The target is a putative early transcription factor 70 kDa subunit (VETF small subunit) from Clostridium, or possibly one domain of it. The site is a mostly helical surface with adjoining loops, where hydrophobic side chains lie among polar and charged ones.

Target sequence: MGKFNSVKRKIYFKIYKRRENTNITKIIKNSMYVKQNINNESVIGYIKFINEIDIPSRNLCKNIIIETYKEIKKNINVKDSIKSDLRILLECKGVSFIY

The binder is a nanobody of 121 residues, with this starting sequence: ELQLVESGGGLVQAGGSLTVSCAASFFTLEFFRVGWSRQAPGKERELVAGIKGKGRTYYADTVKGRFTISRDNAKNTLYLQMNSLKPEDTAMYYCAVIQFPYGQRKDEYYWGQGTQVTVSG

Predicted starting complex, target first:
Amino acid sequence: MGKFNSVKRKIYFKIYKRRENTNITKIIKNSMYVKQNINNESVIGYIKFINEIDIPSRNLCKNIIIETYKEIKKNINVKDSIKSDLRILLECKGVSFIY
Amino acid sequence: ELQLVESGGGLVQAGGSLTVSCAASFFTLEFFRVGWSRQAPGKERELVAGIKGKGRTYYADTVKGRFTISRDNAKNTLYLQMNSLKPEDTAMYYCAVIQFPYGQRKDEYYWGQGTQVTVSG
């Protein structure tokens, strides 16, 4: 009986917290996650994340993404076509100094 | 080099239907925001439809309910099904990779040469 109201309130708080996460927080979390295990699947997941988000204008966000891309680029376990897709996507998002 | 090639345009009677296609090369359509824009003579280019992710779509109010965007990931091809066509739909239709920084319309990042759609009557 009382557990129903507590669980429903906890679910609502969890939903509200997700919606209040900033794009900055999401970028940090997803960039750290993909760097923990760089492979084709994790990089595709990162690409899909970048595709869904608007990148904030702050240089901090762009720098985190650029550093993450550089680690992905040098990793031999990632297909060149996936690396190319990520590079092109970042250029589309205004992260233009990927080298 | 990124490549987008539109096809399927033509002349159609008002009230008719037409499907335009866009074949993409050297990148994976599924990983990008992609869509269709159009430009009529003397008018500004406008985004009419977009698709991203697993299939989340956008339509301009002027085409909503009449146009359907779709993507075939296996063929790396984007489609626009246009029904109930009107003379005001006459335009050059462009396949595009779409970018909207901060919700601003920063236009298409890449686009093809376009395919002409002409609606008579």
């Amino acid at each position: 009986m009382g557990k129903f109201n507590s669980v429903k309130r906890k679910i609502y708080f969890k939903i509200y917290k997700r919606r209040e996460n900033t794009n900055i927080t999401k970028i940090i979390k997803n960039s750290m996650y993909v760097k923990q295990n760089i492979n084709n699947e994790s990089v595709i997941g990162y690409i899909k994340f970048i595709n869904e988000i608007d990148i904030p204008s702050r240089n901090l966000c762009k720098n985190i993404i650029i550093e993450t891309y550089k680690e992905i680029k040098k990793n031999i376990n990632v297909k060149d076509s996936i690396k190319s897709d990520l590079r092109i996507l970042l250029e589309c998002k205004g992260v233009s100094f990927i080298y | 080099e990124l490549q987008l090639v539109e096809s399927g345009g033509g002349l159609v009677q008002a009230g008719g239907s037409l499907t335009v296609s866009c074949a993409a090369s050297f990148f994976t359509l599924e990983f990008f925001r992609v869509g269709w824009s159009r430009q009529a003579p003397g008018k500004e280019r406008e985004l009419v439809a977009g698709i991203k992710g697993k299939g989340r779509t956008y339509y301009a109010d002027t085409v909503k309910g009449r146009f359907t965007i779709s993507r075939d990931n296996a063929k790396n091809t984007l489609y626009l099904q246009m029904n109930s066509l009107k003379p005001e739909d006459t335009a050059m239709y462009y396949c595009a990779v779409i970018q909207f920084p901060y919700g601003q319309r920063k236009d298409e990042y890449y686009w093809g040469q376009g395919t002409q759609v002409t609606v008579s009557g």

Every structure and every effect on binding described here is computed, not measured. Residues are numbered sequentially along each chain, not by an antibody scheme. Each candidate makes one substitution in the best design so far and is compared with it.

Q: Where does the F100R candidate stand relative to the starting design in predicted binding?

A: Ahead of it. In the binder's CDR3, F100 only grazes target D54, whereas arginine forms a salt bridge with it. A positive side chain plausibly suits this acidic loop residue better than an aromatic ring does. Binder Y102 also gains a backbone hydrogen bond with target K93, and binder Y110 settles against target C92. Binder R33 loses hydrogen bonds to the backbone of target N51 and E52, but is no longer close to the like charge of target K93. F100R is carried forward.

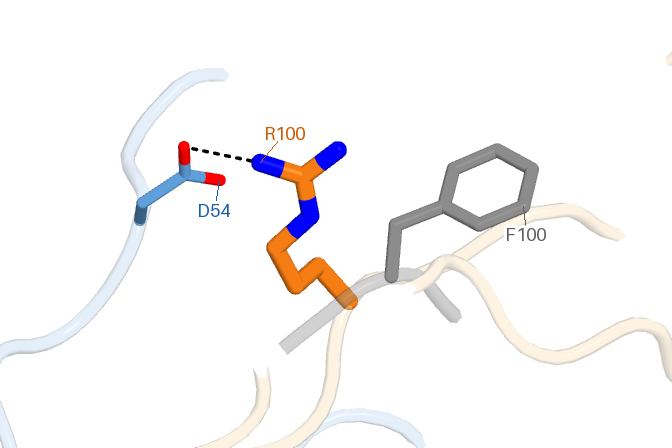
F100R beside target D54, with the old side chain in gray, the new one in orange and the target in blue. Here and below, any dashes link polar atoms that lie close in one sampled model; the text follows the consensus of the predictions, so the two can differ.

Q: Could Q99L give the binder a tighter predicted hold on the target?

A: No, a far looser one. Q99 in CDR3 hydrogen-bonds to target N51 and K93 while resting against L89, C92 and K93. With leucine, the binder cannot be placed reliably. Leucine is similar in size but lacks the amide, which suggests that the hydrogen bonds matter here.

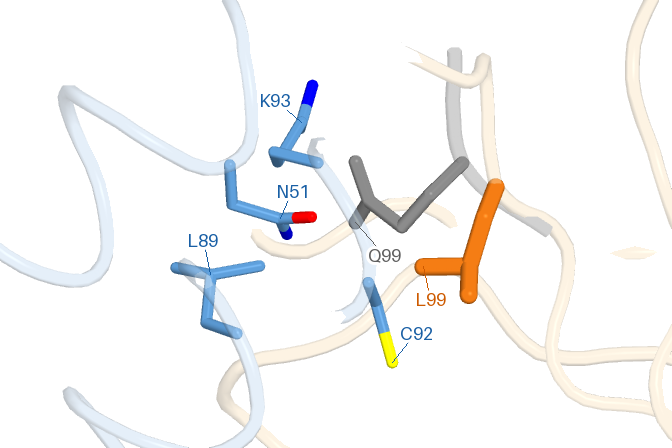
Q99L with target N51, L89, C92 and K93.

Q: Is the effect of T28L on predicted affinity positive, negative, or null?

A: Strongly negative. T28 in CDR1 hydrogen-bonds to target D85 through both its backbone and its hydroxyl. The leucine candidate yields no dependable model of the complex, probably because it removes the hydroxyl and puts a larger, oily group beside a carboxylate.

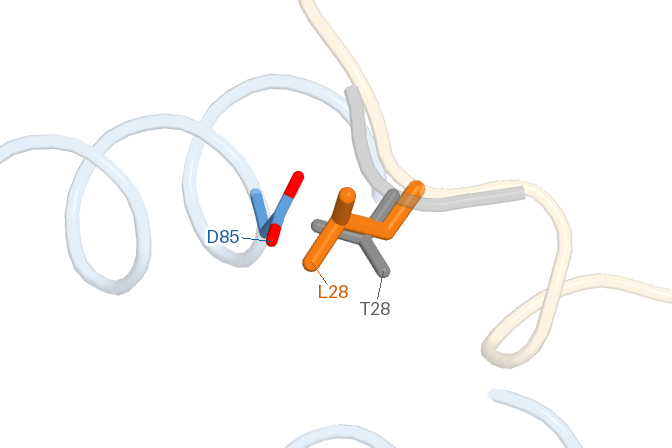
T28L, laid onto the earlier design's pose, beside target D85.

Q: How would you rate F31L for predicted affinity: positive, negative, or null?

A: Null, most likely. F31 in CDR1 lies against target I44, I47, K48 and D85, and its backbone hydrogen-bonds to target N51. Leucine keeps all of this except the contact with I44, so an aromatic ring seems dispensable. Among the shifts elsewhere, binder K52 gains a salt bridge with target E52, while binder R33 loses its backbone hydrogen bond to target N51. With no clear gain, F31 stays.

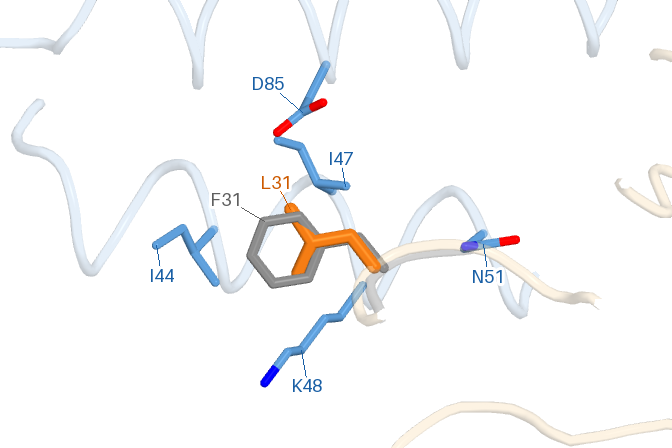
F31L with target I44, I47, K48, N51 and D85.

Q: Would F32N tighten or loosen the modelled grip on the target?

A: Loosen it, by a lot. F32 in CDR1 sits on target I88 and L89, a hydrophobic patch on a helix. Asparagine is small and polar, so it presumably covers that patch poorly, and the prediction settles on no trustworthy arrangement.

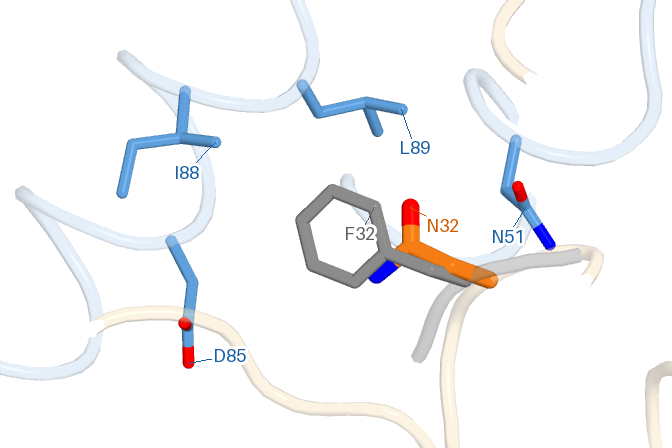
F32N, laid onto the earlier design's pose, with target N51, D85, I88 and L89.

Q: True or false: relative to the best design so far, F32Y is predicted to favor binding.

A: False; it is predicted to disfavor binding heavily. Tyrosine retains the ring that meets target I88 and L89 and adds only a hydroxyl, yet the binder's placement becomes uncertain. The hydroxyl may lack room or a hydrogen-bonding partner.

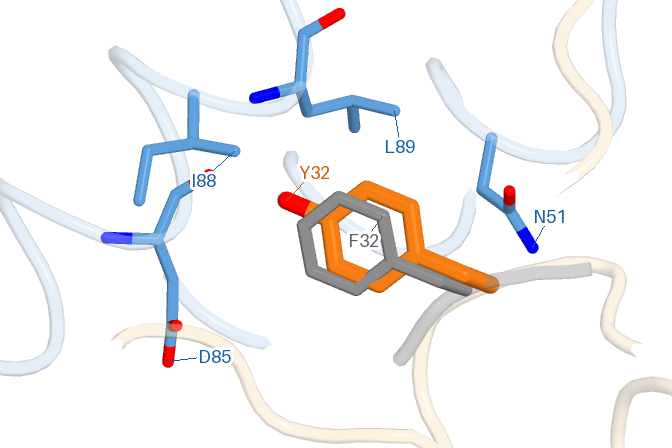
F32Y, superposed on the earlier design's pose, with target N51, D85, I88 and L89.

Q: Where does F31D stand relative to the best design so far in predicted binding?

A: Far behind, with no reliable bound structure. Aspartate would bring a negative charge next to target D85 and the hydrophobic I44 and I47. Since leucine is tolerated here, the position appears to need nonpolar bulk more than one exact shape.

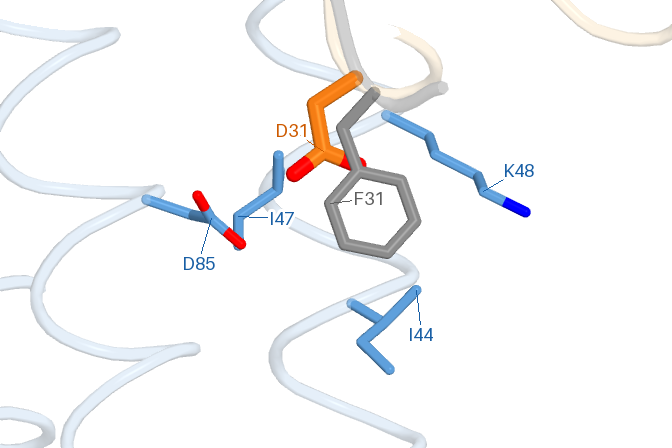
F31D, laid onto the earlier design's pose, with target I44, I47, K48 and D85.

Q: Could F32W give the binder a tighter computed hold?

A: No, a much looser one. Tryptophan offers target I88 and L89 a broad aromatic face, but no convincing complex emerges. Together with the tyrosine result, this suggests a space with little room for anything larger than phenylalanine.

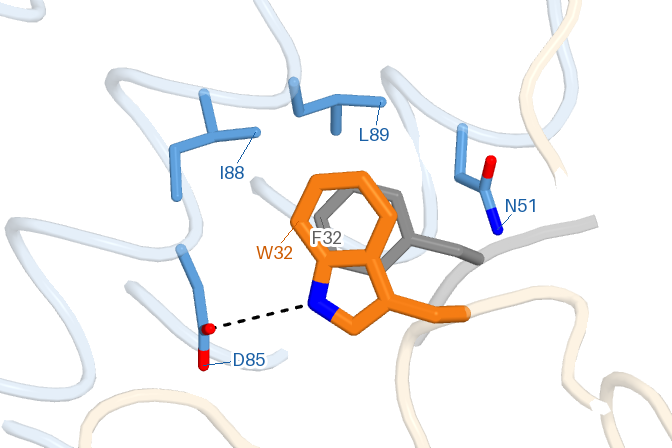
F32W with target N51, D85, I88 and L89.

Q: Is the expected effect of P101N on affinity positive, negative, or null?

A: Negative, and large. P101 in CDR3 only brushes target C92, K93 and G94, so its contacts do not explain why the asparagine candidate has no well-defined position on the target. Proline restricts the backbone, and it may hold its binder neighbors R100 and Y102 in place.

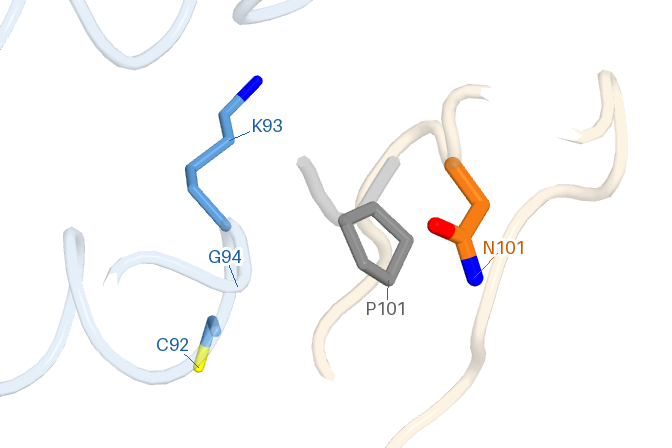
P101N with target C92, K93 and G94.

Q: How would you rate T28N for computed affinity: positive, negative, or null?

A: Negative, most likely. Like threonine, asparagine hydrogen-bonds to target D85 through backbone and side chain. It also leans against D85, and binder Y102 gains contact with target R58, so the contacts do not account for the decline. Keeping a polar partner for D85 may be why the loss is milder than with leucine. T28 stays.

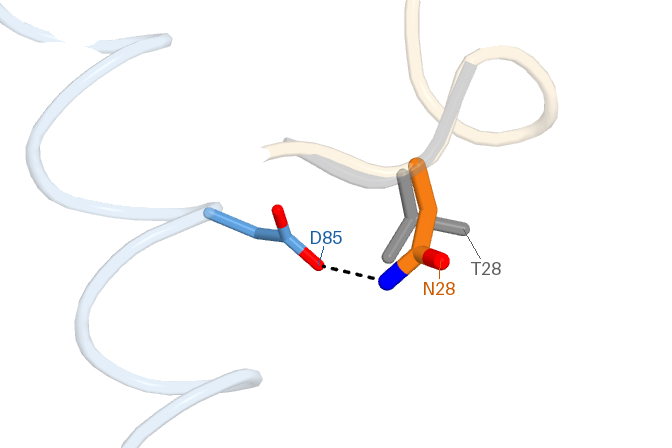
T28N beside target D85.

Q: Would Y110F tighten or loosen the predicted grip?

A: Neither, likely. Y110 in CDR3 rests on target C92 and hydrogen-bonds to its backbone. Phenylalanine gives up that bond but keeps the ring contact. Meanwhile, binder E1 gains a salt bridge with target R87, and binder F32 reaches target D85. The hydroxyl seems either to contribute little or to be compensated for, and Y110 is retained.

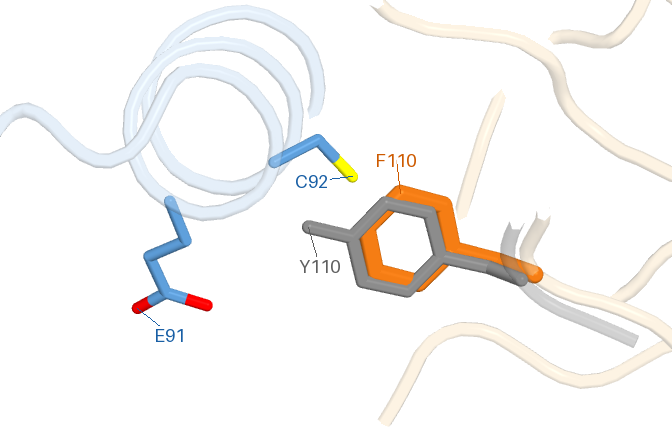
Y110F with target E91 and C92.

Q: True or false: F32I is expected to favor binding relative to the best design so far.

A: False; it is expected to disfavor binding sharply, and the complex can no longer be modelled with confidence. Isoleucine is hydrophobic, but its short, branched side chain probably cannot cover target I88 and L89 as a flat ring does. With asparagine, tyrosine and tryptophan also far behind, binder position 32 appears sensitive to size, shape and polarity alike.

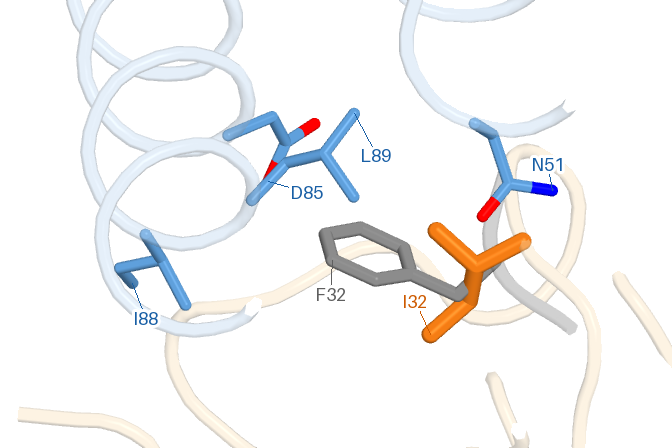
F32I, laid onto the earlier design's pose, with target N51, D85, I88 and L89.

Q: Where does the K54H candidate stand against the best design so far in modelled binding?

A: Ahead of it. Binder K54 in CDR2 makes only glancing contact with target E52, and histidine has no consistent partner on the target, so local contacts do not explain the gain. The effect may be indirect: binder F32 now meets target D85, and binder R100 and G103 gain backbone hydrogen bonds with target K93 and I55, respectively. K54H is carried forward alongside F100R.

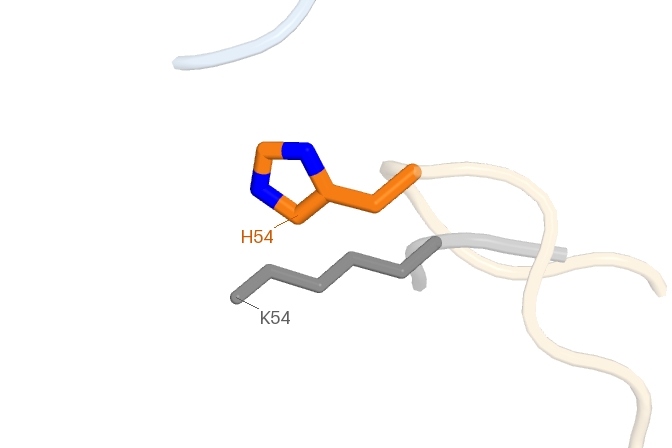
K54H, with no target residue close enough to be drawn.

Q: Could R33L give the binder a tighter predicted hold?

A: No, a far looser one. R33 in CDR1 lies along target E52, while leucine merely skims target N51. Binder Q99 also loses its hydrogen bonds to target N51 and K93, and binder F32 loses touch with target D85. A new salt bridge between binder K52 and target E52 does not make up the difference. The long, positive arginine probably both suits this acidic area and supports the contacts around it.

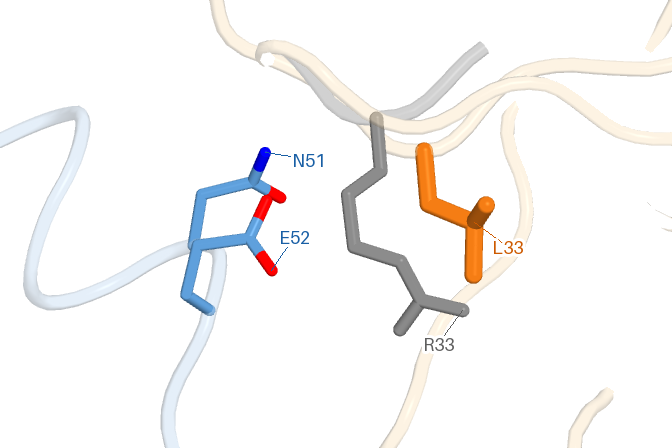
R33L with target N51 and E52.

Q: Is the effect of Y102S on modelled affinity positive, negative, or null?

A: Null. Y102 in CDR3 spreads over target I55, P56, S57 and K62. Serine keeps the I55 contact and trades the wider coverage for hydrogen bonds to the backbone of I55 and P56. Both residues make the same backbone hydrogen bond with target K93. Elsewhere, binder Q99 gains contact with target L89, while binder R100 and Y110 lose hydrogen bonds to target K93 and C92, respectively. The exchanges appear to balance, and Y102 stays.

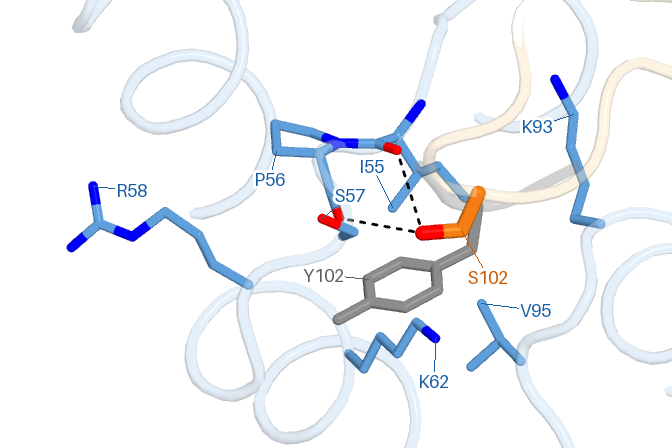
Y102S with target I55, P56, S57, R58, K62, K93 and V95.

Q: How would you rate G53T for predicted affinity: positive, negative, or null?

A: Positive, most likely. G53 in CDR2 offers only a backbone hydrogen bond to target E52. Threonine keeps it, adds a side-chain hydrogen bond to E52, and nestles against target K48, N51 and E52. Its neighbors join in: binder K52 forms a salt bridge with target E52, and binder H54 now touches target K48. A small polar side chain seems to fill space that glycine leaves empty on this polar stretch of helix. G53T is kept.

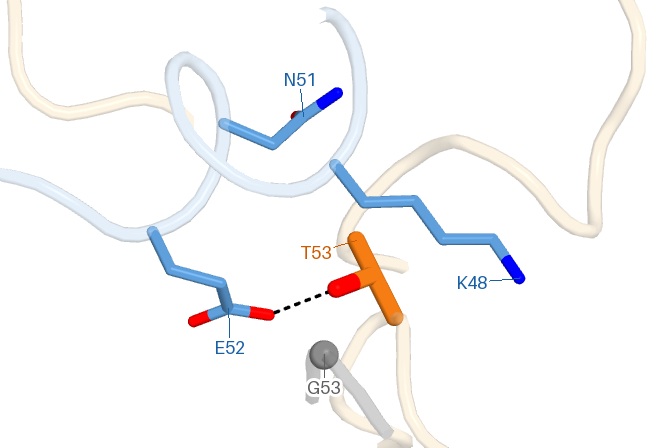
G53T with target K48, N51 and E52.

The best design overall combines F100R, K54H and G53T. Its predicted binding is far better than that of the starting design, and its interface is modelled with confidence.

Final sequence: ELQLVESGGGLVQAGGSLTVSCAASFFTLEFFRVGWSRQAPGKERELVAGIKTHGRTYYADTVKGRFTISRDNAKNTLYLQMNSLKPEDTAMYYCAVIQRPYGQRKDEYYWGQGTQVTVSG

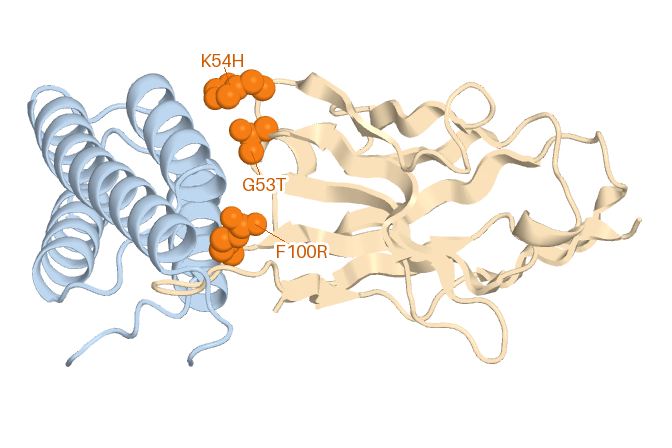
The whole final complex, with the target in pale blue, the binder in pale orange and the side chains that differ from the start as orange spheres.

Against this target, the predictions favor a closely fitted hydrophobic center in CDR1, with polar partners around it. Binder position 32 does best with phenylalanine over target I88 and L89, while position 31 accepts either phenylalanine or leucine. Threonine is preferred at binder position 28 for target D85, and arginine at position 33 beside target E52.

In CDR2, the predictions favor threonine at position 53, which joins binder K52 in engaging target E52, and histidine over lysine at position 54, for less clear reasons. In CDR3, they favor glutamine at 99 to hydrogen-bond with target N51 and K93, arginine at 100 to pair with target D54, and proline at 101. Binder positions 102 and 110 are more forgiving, accepting serine and phenylalanine, respectively.

The predictions argue against leucine in place of the binder's polar T28, R33 or Q99, asparagine at 28 or 101, and a negative charge at 31. They also disfavor every replacement tried for binder F32, even one as similar as tyrosine.